# Designing a nanobody against a Pseudoalteromonas DUF192 domain-containing protein

Target, the DUF192 domain-containing protein: MTCSVFNHQLKTTAGHTVCNLFIANTWWLRLRGLLGRTLSENDGLLITPCNSVHMLGMRYAIDVIYLNKQNTIIKIVKNLRPWQFSACGKACKVIELSIKNGNTKTLKVGDNLIIE

Starting nanobody, numbered sequentially along its chain: QVQLQESGGGLVQAGGSLRLSCAASGNTDGIFFMGWYRQAPGKEREFVAGILLGTPYYADSVKGRFTISRDNAKNTVYLQMNSLKPEDTAVYYCAAVKIYSGHMYWGQGTQVTVSS

Backbone model:
């Protein structure tokens, strides 16, 4: 039996699915659970509260989307490589995605996302 | 709640050596990462070397030339930089991260200039 912990969805306001989503409440759950793991092409990690990403010990690059409290995109970082860092001081949520996820190409700062 | 103080930067001819130090003070319990990033004018800050959970890691561009070490009793990391090249010219920043925190602490930076 496959039981995915990615049981939420990230969608555009037009209803297009961006990824299956796992919601982590703290960065330490991310650290404990994700170091040494690869996100599947269609899976994403939402970290909240969070306004920064440090790629300490990661083996893969990721794409990062920063959201405010209204789930508006306020910063997008593509291809954040191992050992790099990124921050967005006004963000309260961070979405981490595979760089192979093709559903992000049309997303831009100012777009709203839906978490279901 | 963590302060980082770098020292040891300066001007050196190509092929020369420098040793950087970074002392951590304040509430230093739980630091699991200490390391060095650098930023050349007009470029993004990039990883140089770090100690994560006791294991040293190096950017490819400095492997074999730079050595990182840590004195846990003094909460100090050292970066021995040998065989310096003009492309190593940058401001070098110390960074630290504590367990259970997503916050990355930064020093003020120390200038390293390598002349040909």
């Amino acid at each position: 039996m496959t039981c995915s912990v990615f049981n939420h969805q990230l969608k555009t306001t037009a209803g297009h699915t961006v990824c299956n989503l796992f919601i982590a409440n703290t960065w330490w759950l991310r650290l404990r659970g994700l170091l040494g793991r690869t996100l599947s092409e269609n899976d994403g990690l939402l970290i909240t509260p969070c306004n920064s990403v440090h790629m300490l010990g990661m083996r893969y690059a990721i794409d990062v989307i920063y959201l405010n409290k209204q789930n508006t995109i306020i910063k997008i970082v593509k291809n954040l490589r191992p050992w790099q860092f990124s921050a967005c001081g006004k963000a309260c949520k961070v979405i981490e995605l595979s760089i192979k996820n093709g559903n992000t190409k049309t997303l831009k700062v100012g777009d709203n996302l839906i978490i279901e | 709640q963590v302060q980082l103080q770098e020292s040891g930067g300066g001007l050196v001819q190509a092929g020369g050596s420098l040793r950087l130090s970074c002392a951590a003070s304040g509430n230093t319990d739980g630091i699991f990462f200490m390391g060095w990033y650098r930023q050349a004018p007009g470029k993004e800050r990039e990883f140089v070397a770090g100690i994560l959970l006791g294991t040293p890691y190096y950017a490819d561009s400095v492997k074999g030339r730079f050595t990182i070490s840590r004195d846990n009793a003094k909460n100090t990391v050292y970066l021995q930089m040998n065989s310096l090249k003009p492309e190593d010219t940058a401001v070098y920043y110390c960074a630290a991260v504590k367990i259970y925190s997503g916050h990355m602490y930064w020093g003020q930076g120390t200038q390293v200039t390598v002349s040909s």

All structures and binding outcomes here are computed, not measured.

## Step 1: position 33

Q: The starting design is the first incumbent, or best design so far, and has no reliable pose to read contacts from. Does F to L at position 33, in CDR1, make the predicted association less stable?

A: Yes, less stable, so the incumbent stays. The variant also lacks a reliable pose, leaving no contacts to explain the loss.

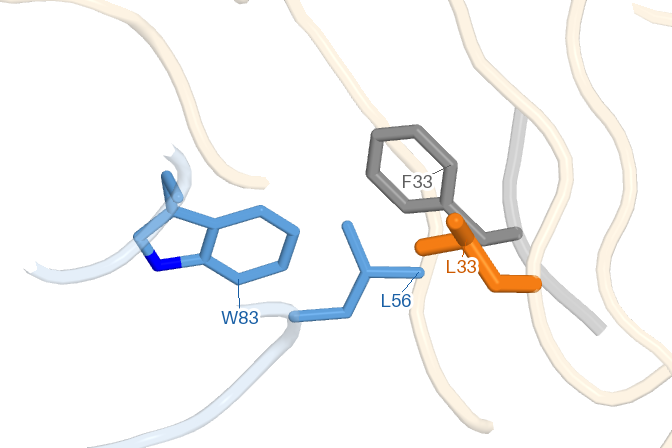
F to L at position 33 near target L56 and W83, with the old side chain gray, the new one orange and target residues blue. Here and below, any dashes link polar atoms that lie close in one sampled model; the text follows the consensus of the predictions, so the two can differ.

## Step 2: position 102

Q: Binder G102, in CDR3, has no assignable contacts. Would G to N at position 102 help or hurt the predicted interaction?

A: Help, and this becomes the incumbent. N102 packs against target C50, S52 and H54. Its side chain hydrogen-bonds to H54 and the S52 backbone, and its own backbone bonds to S52. An amide can both donate and accept hydrogen bonds, which probably anchors the loop to this polar stretch of strand.

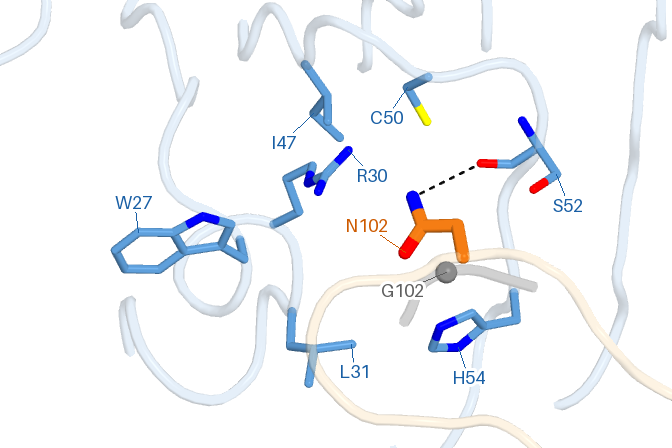
G to N at position 102, with target W27, R30, C50, S52 and H54.

## Step 3: position 101

Q: Binder S101, in CDR3, only grazes target H54. Hypothetically, would S to E at position 101 make binding worse or better?

A: Neither, by prediction, and the mutation is dropped. E101 finds no lasting partner. Binder I99 gains contact with target W27, and binder M104 with H54, without evident benefit.

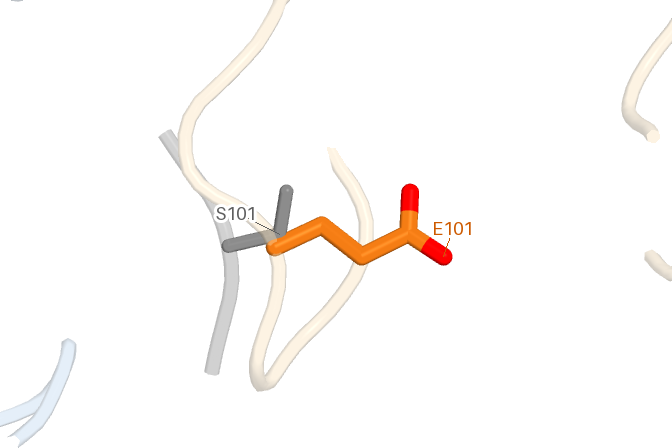
S to E at position 101, with no target residue near enough to draw.

## Step 4: position 103

Q: Binder H103, in CDR3, brushes target S52. Does the variant with H to L at position 103 improve binding?

A: No; predicted binding is about level, so H103 stays. L103 merely skims target H54. In this pose, neither side chain seems close enough to contribute much.

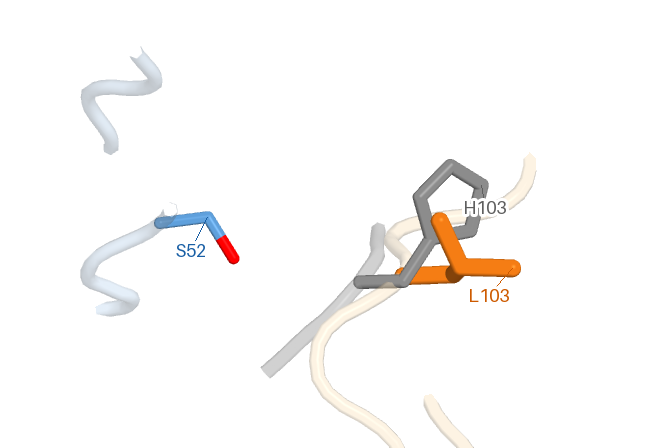
H to L at position 103, beside target S52.

## Step 5: positions 99 and 104

Q: In CDR3, binder I99 has no consistent contact, while M104 rests on target L56 and F85. Is the joint effect of I to R at position 99 and M to P at position 104 on affinity positive, negative or null?

A: Positive, as modelled, and both enter the incumbent. R99 has no steady partner, P104 keeps F85, and the pose shifts. Binder V97 gains F85, and binder E44 forms a salt bridge with target R81. Binder N102 loses C50 and trades its backbone hydrogen bond to target S52 for a side-chain one. Proline may stiffen the loop usefully, but this step cannot separate the mutations.

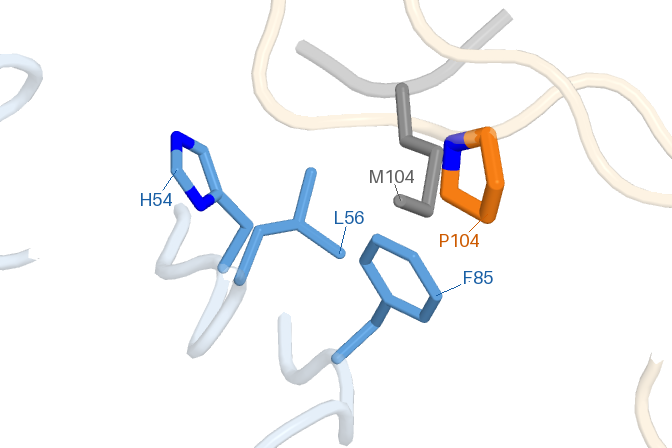
M to P at position 104, with target H54, L56 and F85.

## Step 6: position 33

Q: Binder F33 now lies against target L56 and W83. Were the binder to carry F to K at position 33, how would it fare against the incumbent?

A: Far worse, the prediction says, and F33 stays. No dependable pose remains. Losing the aromatic ring and bringing a charge to a hydrophobic patch are both plausible causes.

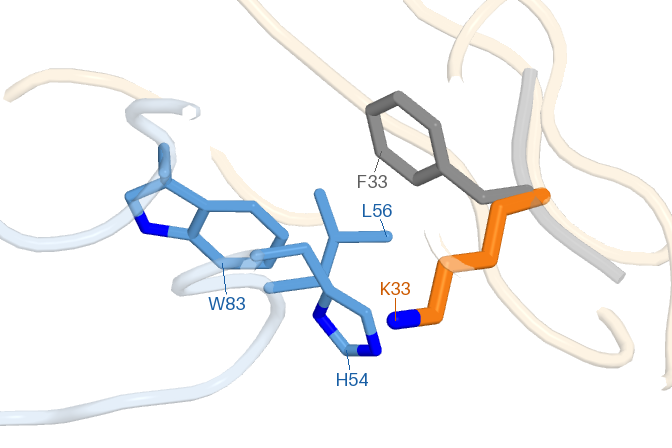
F to K at position 33, laid onto the earlier design's pose, with target H54, L56 and W83.

## Step 7: position 100

Q: Binder Y100, in CDR3, leans on target W27. Does Y to R at position 100 make the association less stable?

A: No, computed stability is about the same, and the incumbent stands. R100 holds no steady contact, suggesting that the W27 contact is worth little.

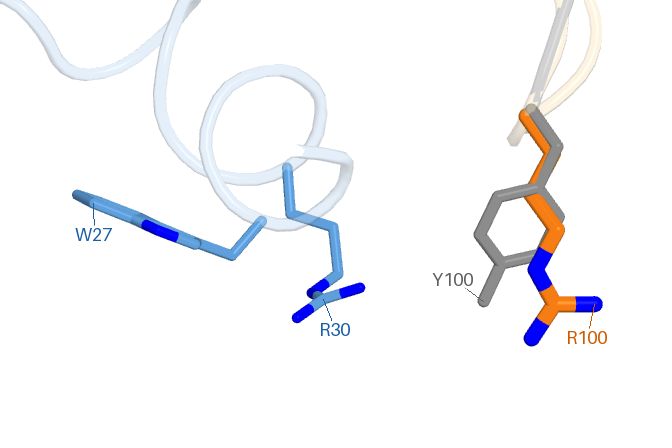
Y to R at position 100, with target W27 and R30.

## Step 8: position 100

Q: Binder Y100 still sits against target W27. Would Y to D at position 100 help or hurt?

A: Neither, really, in the model, so Y100 remains. D100 also has no lasting partner. Tolerance of either charge suggests a largely exposed position in this design.

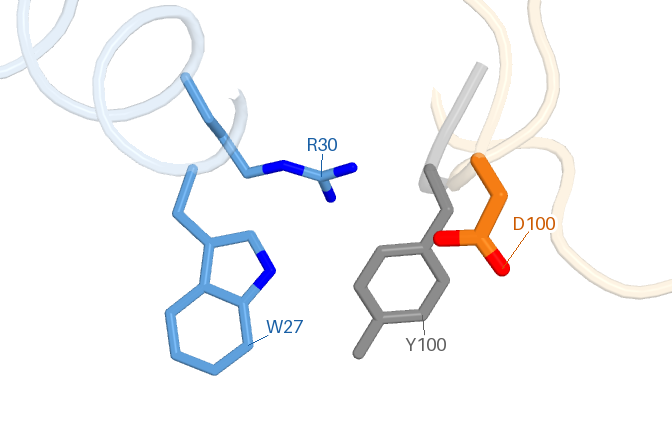
Y to D at position 100, with target W27 and R30.

## Step 9: position 52

Q: Binder L52, in CDR2, packs against target L34, L56 and W83. Would L to W at position 52 make this a worse binder or a better one?

A: Neither is predicted, and L52 is kept. W52 preserves those contacts and adds target G33 and G57. There seems to be room for a larger hydrophobic group, but no reward for it.

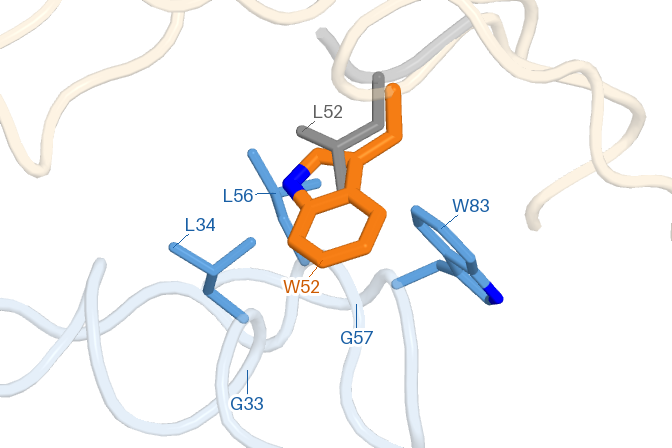
L to W at position 52, with target G33, L34, L56, G57 and W83.

## Step 10: position 101

Q: Binder S101 makes only glancing contact with target H54. Is the variant with S to K at position 101 an improvement?

A: No; expected binding is neither better nor worse, and the incumbent holds. K101 likewise just brushes H54, so its charge probably has little to act on.

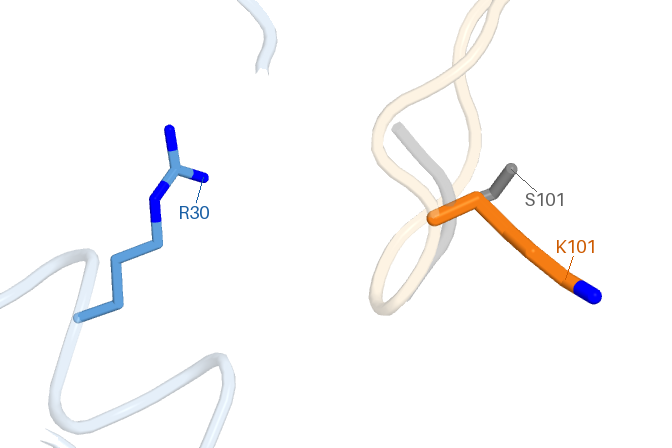
S to K at position 101, near target R30.

## Step 11: positions 52 and 57

Q: In CDR2, binder L52 touches target L34, L56 and W83, and binder Y57 touches W83. What is the effect on affinity of L to M at position 52 together with Y to L at position 57?

A: The predicted effect is negative, and both are discarded. M52 retains only L56, while L57 still reaches W83. Thinner packing at 52 or loss of the ring at 57 could be responsible.

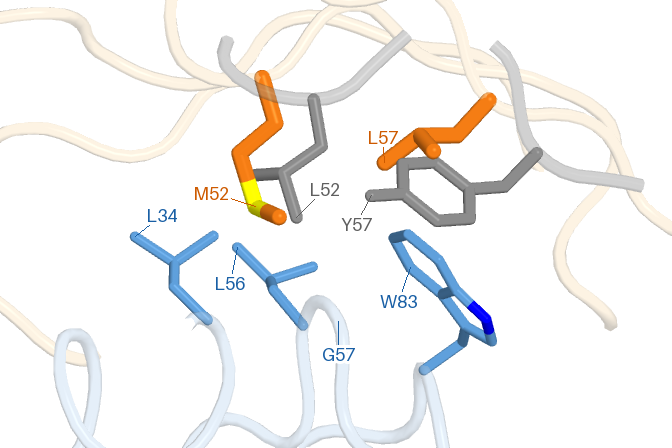
L to M at position 52 and Y to L at position 57, with target L34, L56, G57 and W83.

## Step 12: position 33

Q: Binder F33 rests on target L56 and W83. With I in place of it, that is, F to I at position 33, how would the binder compare with the incumbent?

A: It is predicted to be far worse, with no reliable pose, so F33 remains. Isoleucine is hydrophobic and uncharged, which suggests that this site needs the size or flat shape of the ring.

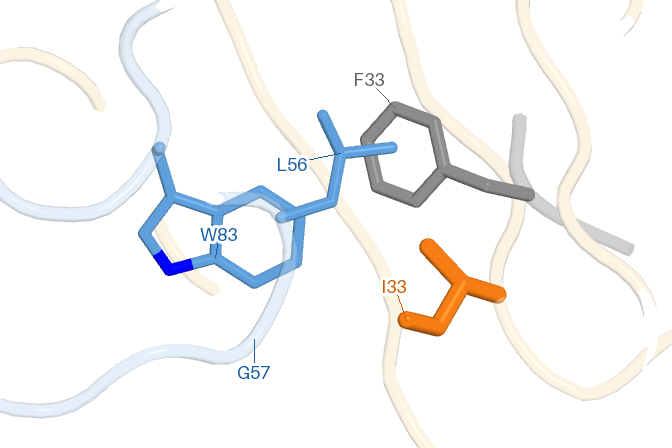
F to I at position 33, with target L56, G57 and W83.

## Step 13: position 103

Q: In the current pose, binder H103 packs against target S52. Does H to L at position 103 make the association less stable?

A: No, the modelled association becomes more stable, and L103 joins the incumbent. It keeps S52 and adds target A87, whose methyl group suits a nonpolar neighbour. This mutation is neutral in step 4; the pose shift in step 5 probably brings A87 within reach.

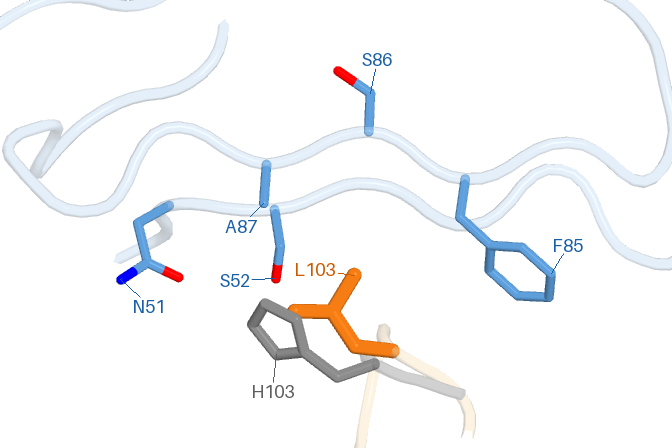
H to L at position 103, with target S52, F85, S86 and A87.

## Step 14: position 101

Q: Binder S101 lightly touches target R30 and H54. Would S to E at position 101 help or hurt here?

A: Neither, as computed, so S101 stays. E101 only grazes H54 and forms no salt bridge with R30. Binder Y100 picks up target W27 without noticeable gain.

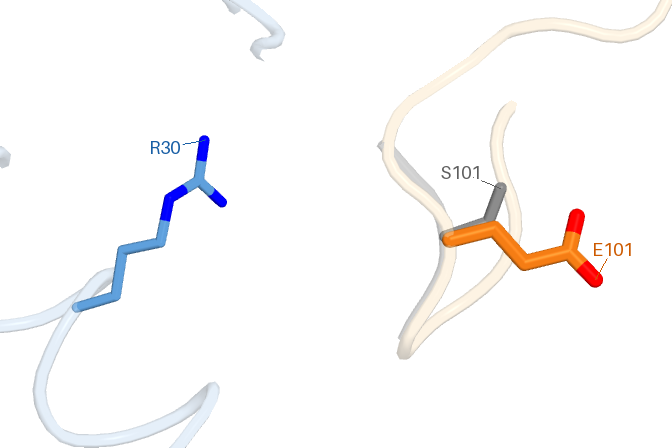
S to E at position 101, near target R30.

## Step 15: positions 33 and 102

Q: Binder F33 contacts target L56 and W83. Binder N102 packs along target S52, V53 and H54, hydrogen-bonding to the S52 side chain and backbone. Would F to L at position 33 plus N to S at position 102 make binding worse or better?

A: Much worse, by prediction, and neither is kept. L33 holds L56 but loses W83. S102 keeps the packing but not the hydrogen bonds, perhaps because it is too short. Either loss could matter, and their shares are unknown.

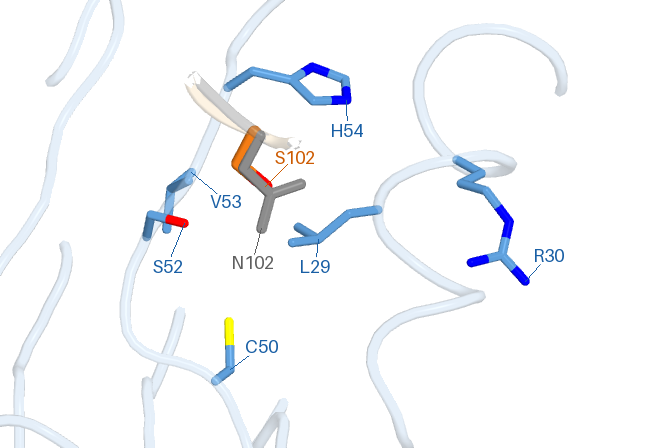
N to S at position 102, with target R30, C50, S52, V53 and H54.

## Step 16: position 104

Q: Binder P104 sits against target F85. Does the variant with P to M at position 104 represent an improvement?

A: No, a large predicted regression, so P104 stays. M104 touches F85 and H54, but the pose moves. Binder Y37 loses its packing on target W83, V97 on F85, and N102 on S52. New contacts from binder R45 to F85, Y100 to W27, and the N102 backbone to S52 do not compensate. This reversal isolates proline, whose rigidity probably holds CDR3 in a favorable shape.

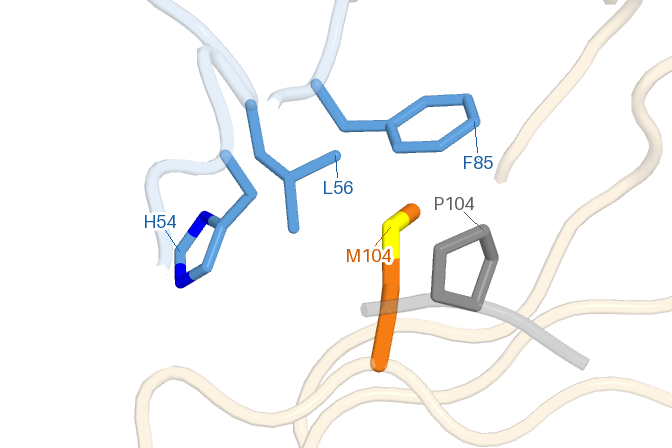
P to M at position 104, with target H54, L56 and F85.

## Step 17: positions 52 and 100

Q: Binder L52 contacts target L34, L56 and W83. Binder Y100 packs against target R30 and hydrogen-bonds to it through its own backbone. Is the effect of L to R at position 52 with Y to I at position 100 positive, negative or null?

A: Negative for predicted affinity, and the incumbent stands. R52 keeps L56 and W83 and gains G57, but loses L34. I100 has no steady contact. A charge in the hydrophobic patch may be costly, though the lost R30 contacts could also matter.

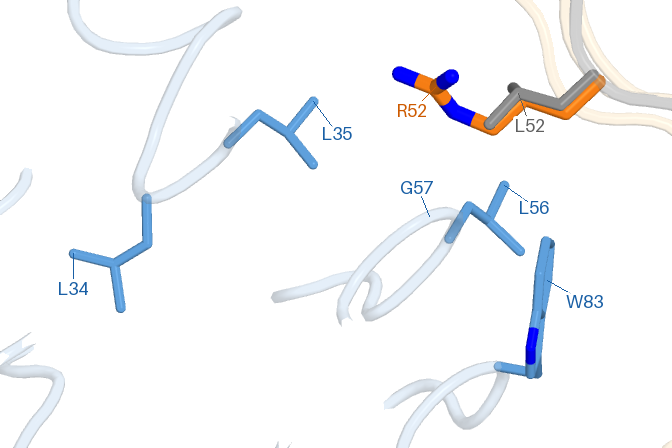
L to R at position 52, with target L34, L35, L56, G57 and W83.

## Step 18: position 103

Q: Binder L103 lies against target S52 and A87. Were the binder to carry L to F at position 103, how would it fare against the incumbent?

A: Likely worse, in the model, so L103 is retained. F103 contacts target F85, S86 and A87 but leaves S52. Binder Y100 gains target W27, while binder N102 loses its hydrogen bond to the S52 side chain. The bulkier ring may nudge the loop off its anchor.

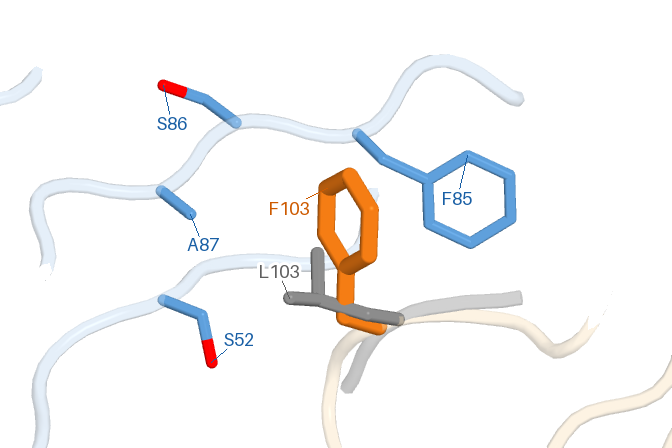
L to F at position 103, with target S52, F85, S86 and A87.

## What this target wants

The best design is the incumbent from step 13: QVQLQESGGGLVQAGGSLRLSCAASGNTDGIFFMGWYRQAPGKEREFVAGILLGTPYYADSVKGRFTISRDNAKNTVYLQMNSLKPEDTAVYYCAAVKRYSNLPYWGQGTQVTVSS

It carries I to R at position 99, G to N at position 102, H to L at position 103 and M to P at position 104. It is predicted to bind far better than the start, with moderate confidence in the interface.

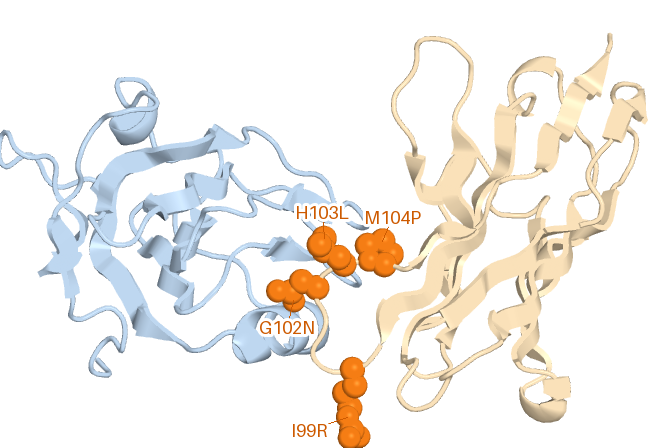
The final complex, with the target pale blue, the binder pale orange and side chains that differ from the start as orange spheres.

The predictions favor hydrophobic cover over target L34, L56 and W83. Binder F33 appears to need its ring, and position 52 suits leucine or tryptophan. Binder F32, F47, L53 and Y57 complete that cover. Binder V97, P104 and W106 gather around target F85, while framework Y37 packs on W83 and F85 and hydrogen-bonds to the W83 backbone. The backbone of binder R45 bonds to target Q84.

In CDR3, the predictions favor an amide at 102 to hydrogen-bond with target S52, a medium-sized nonpolar side chain at 103 beside target A87, and proline at 104. Charges at binder positions 100 and 101 bring no predicted gain, and R99 has no demonstrated role.

They argue against aliphatic or charged replacements at binder position 33, phenylalanine at 103 and methionine at 104. Paired mutations also cast doubt on serine at 102, methionine or arginine at 52, leucine at 57 and isoleucine at 100, without showing which partner is at fault.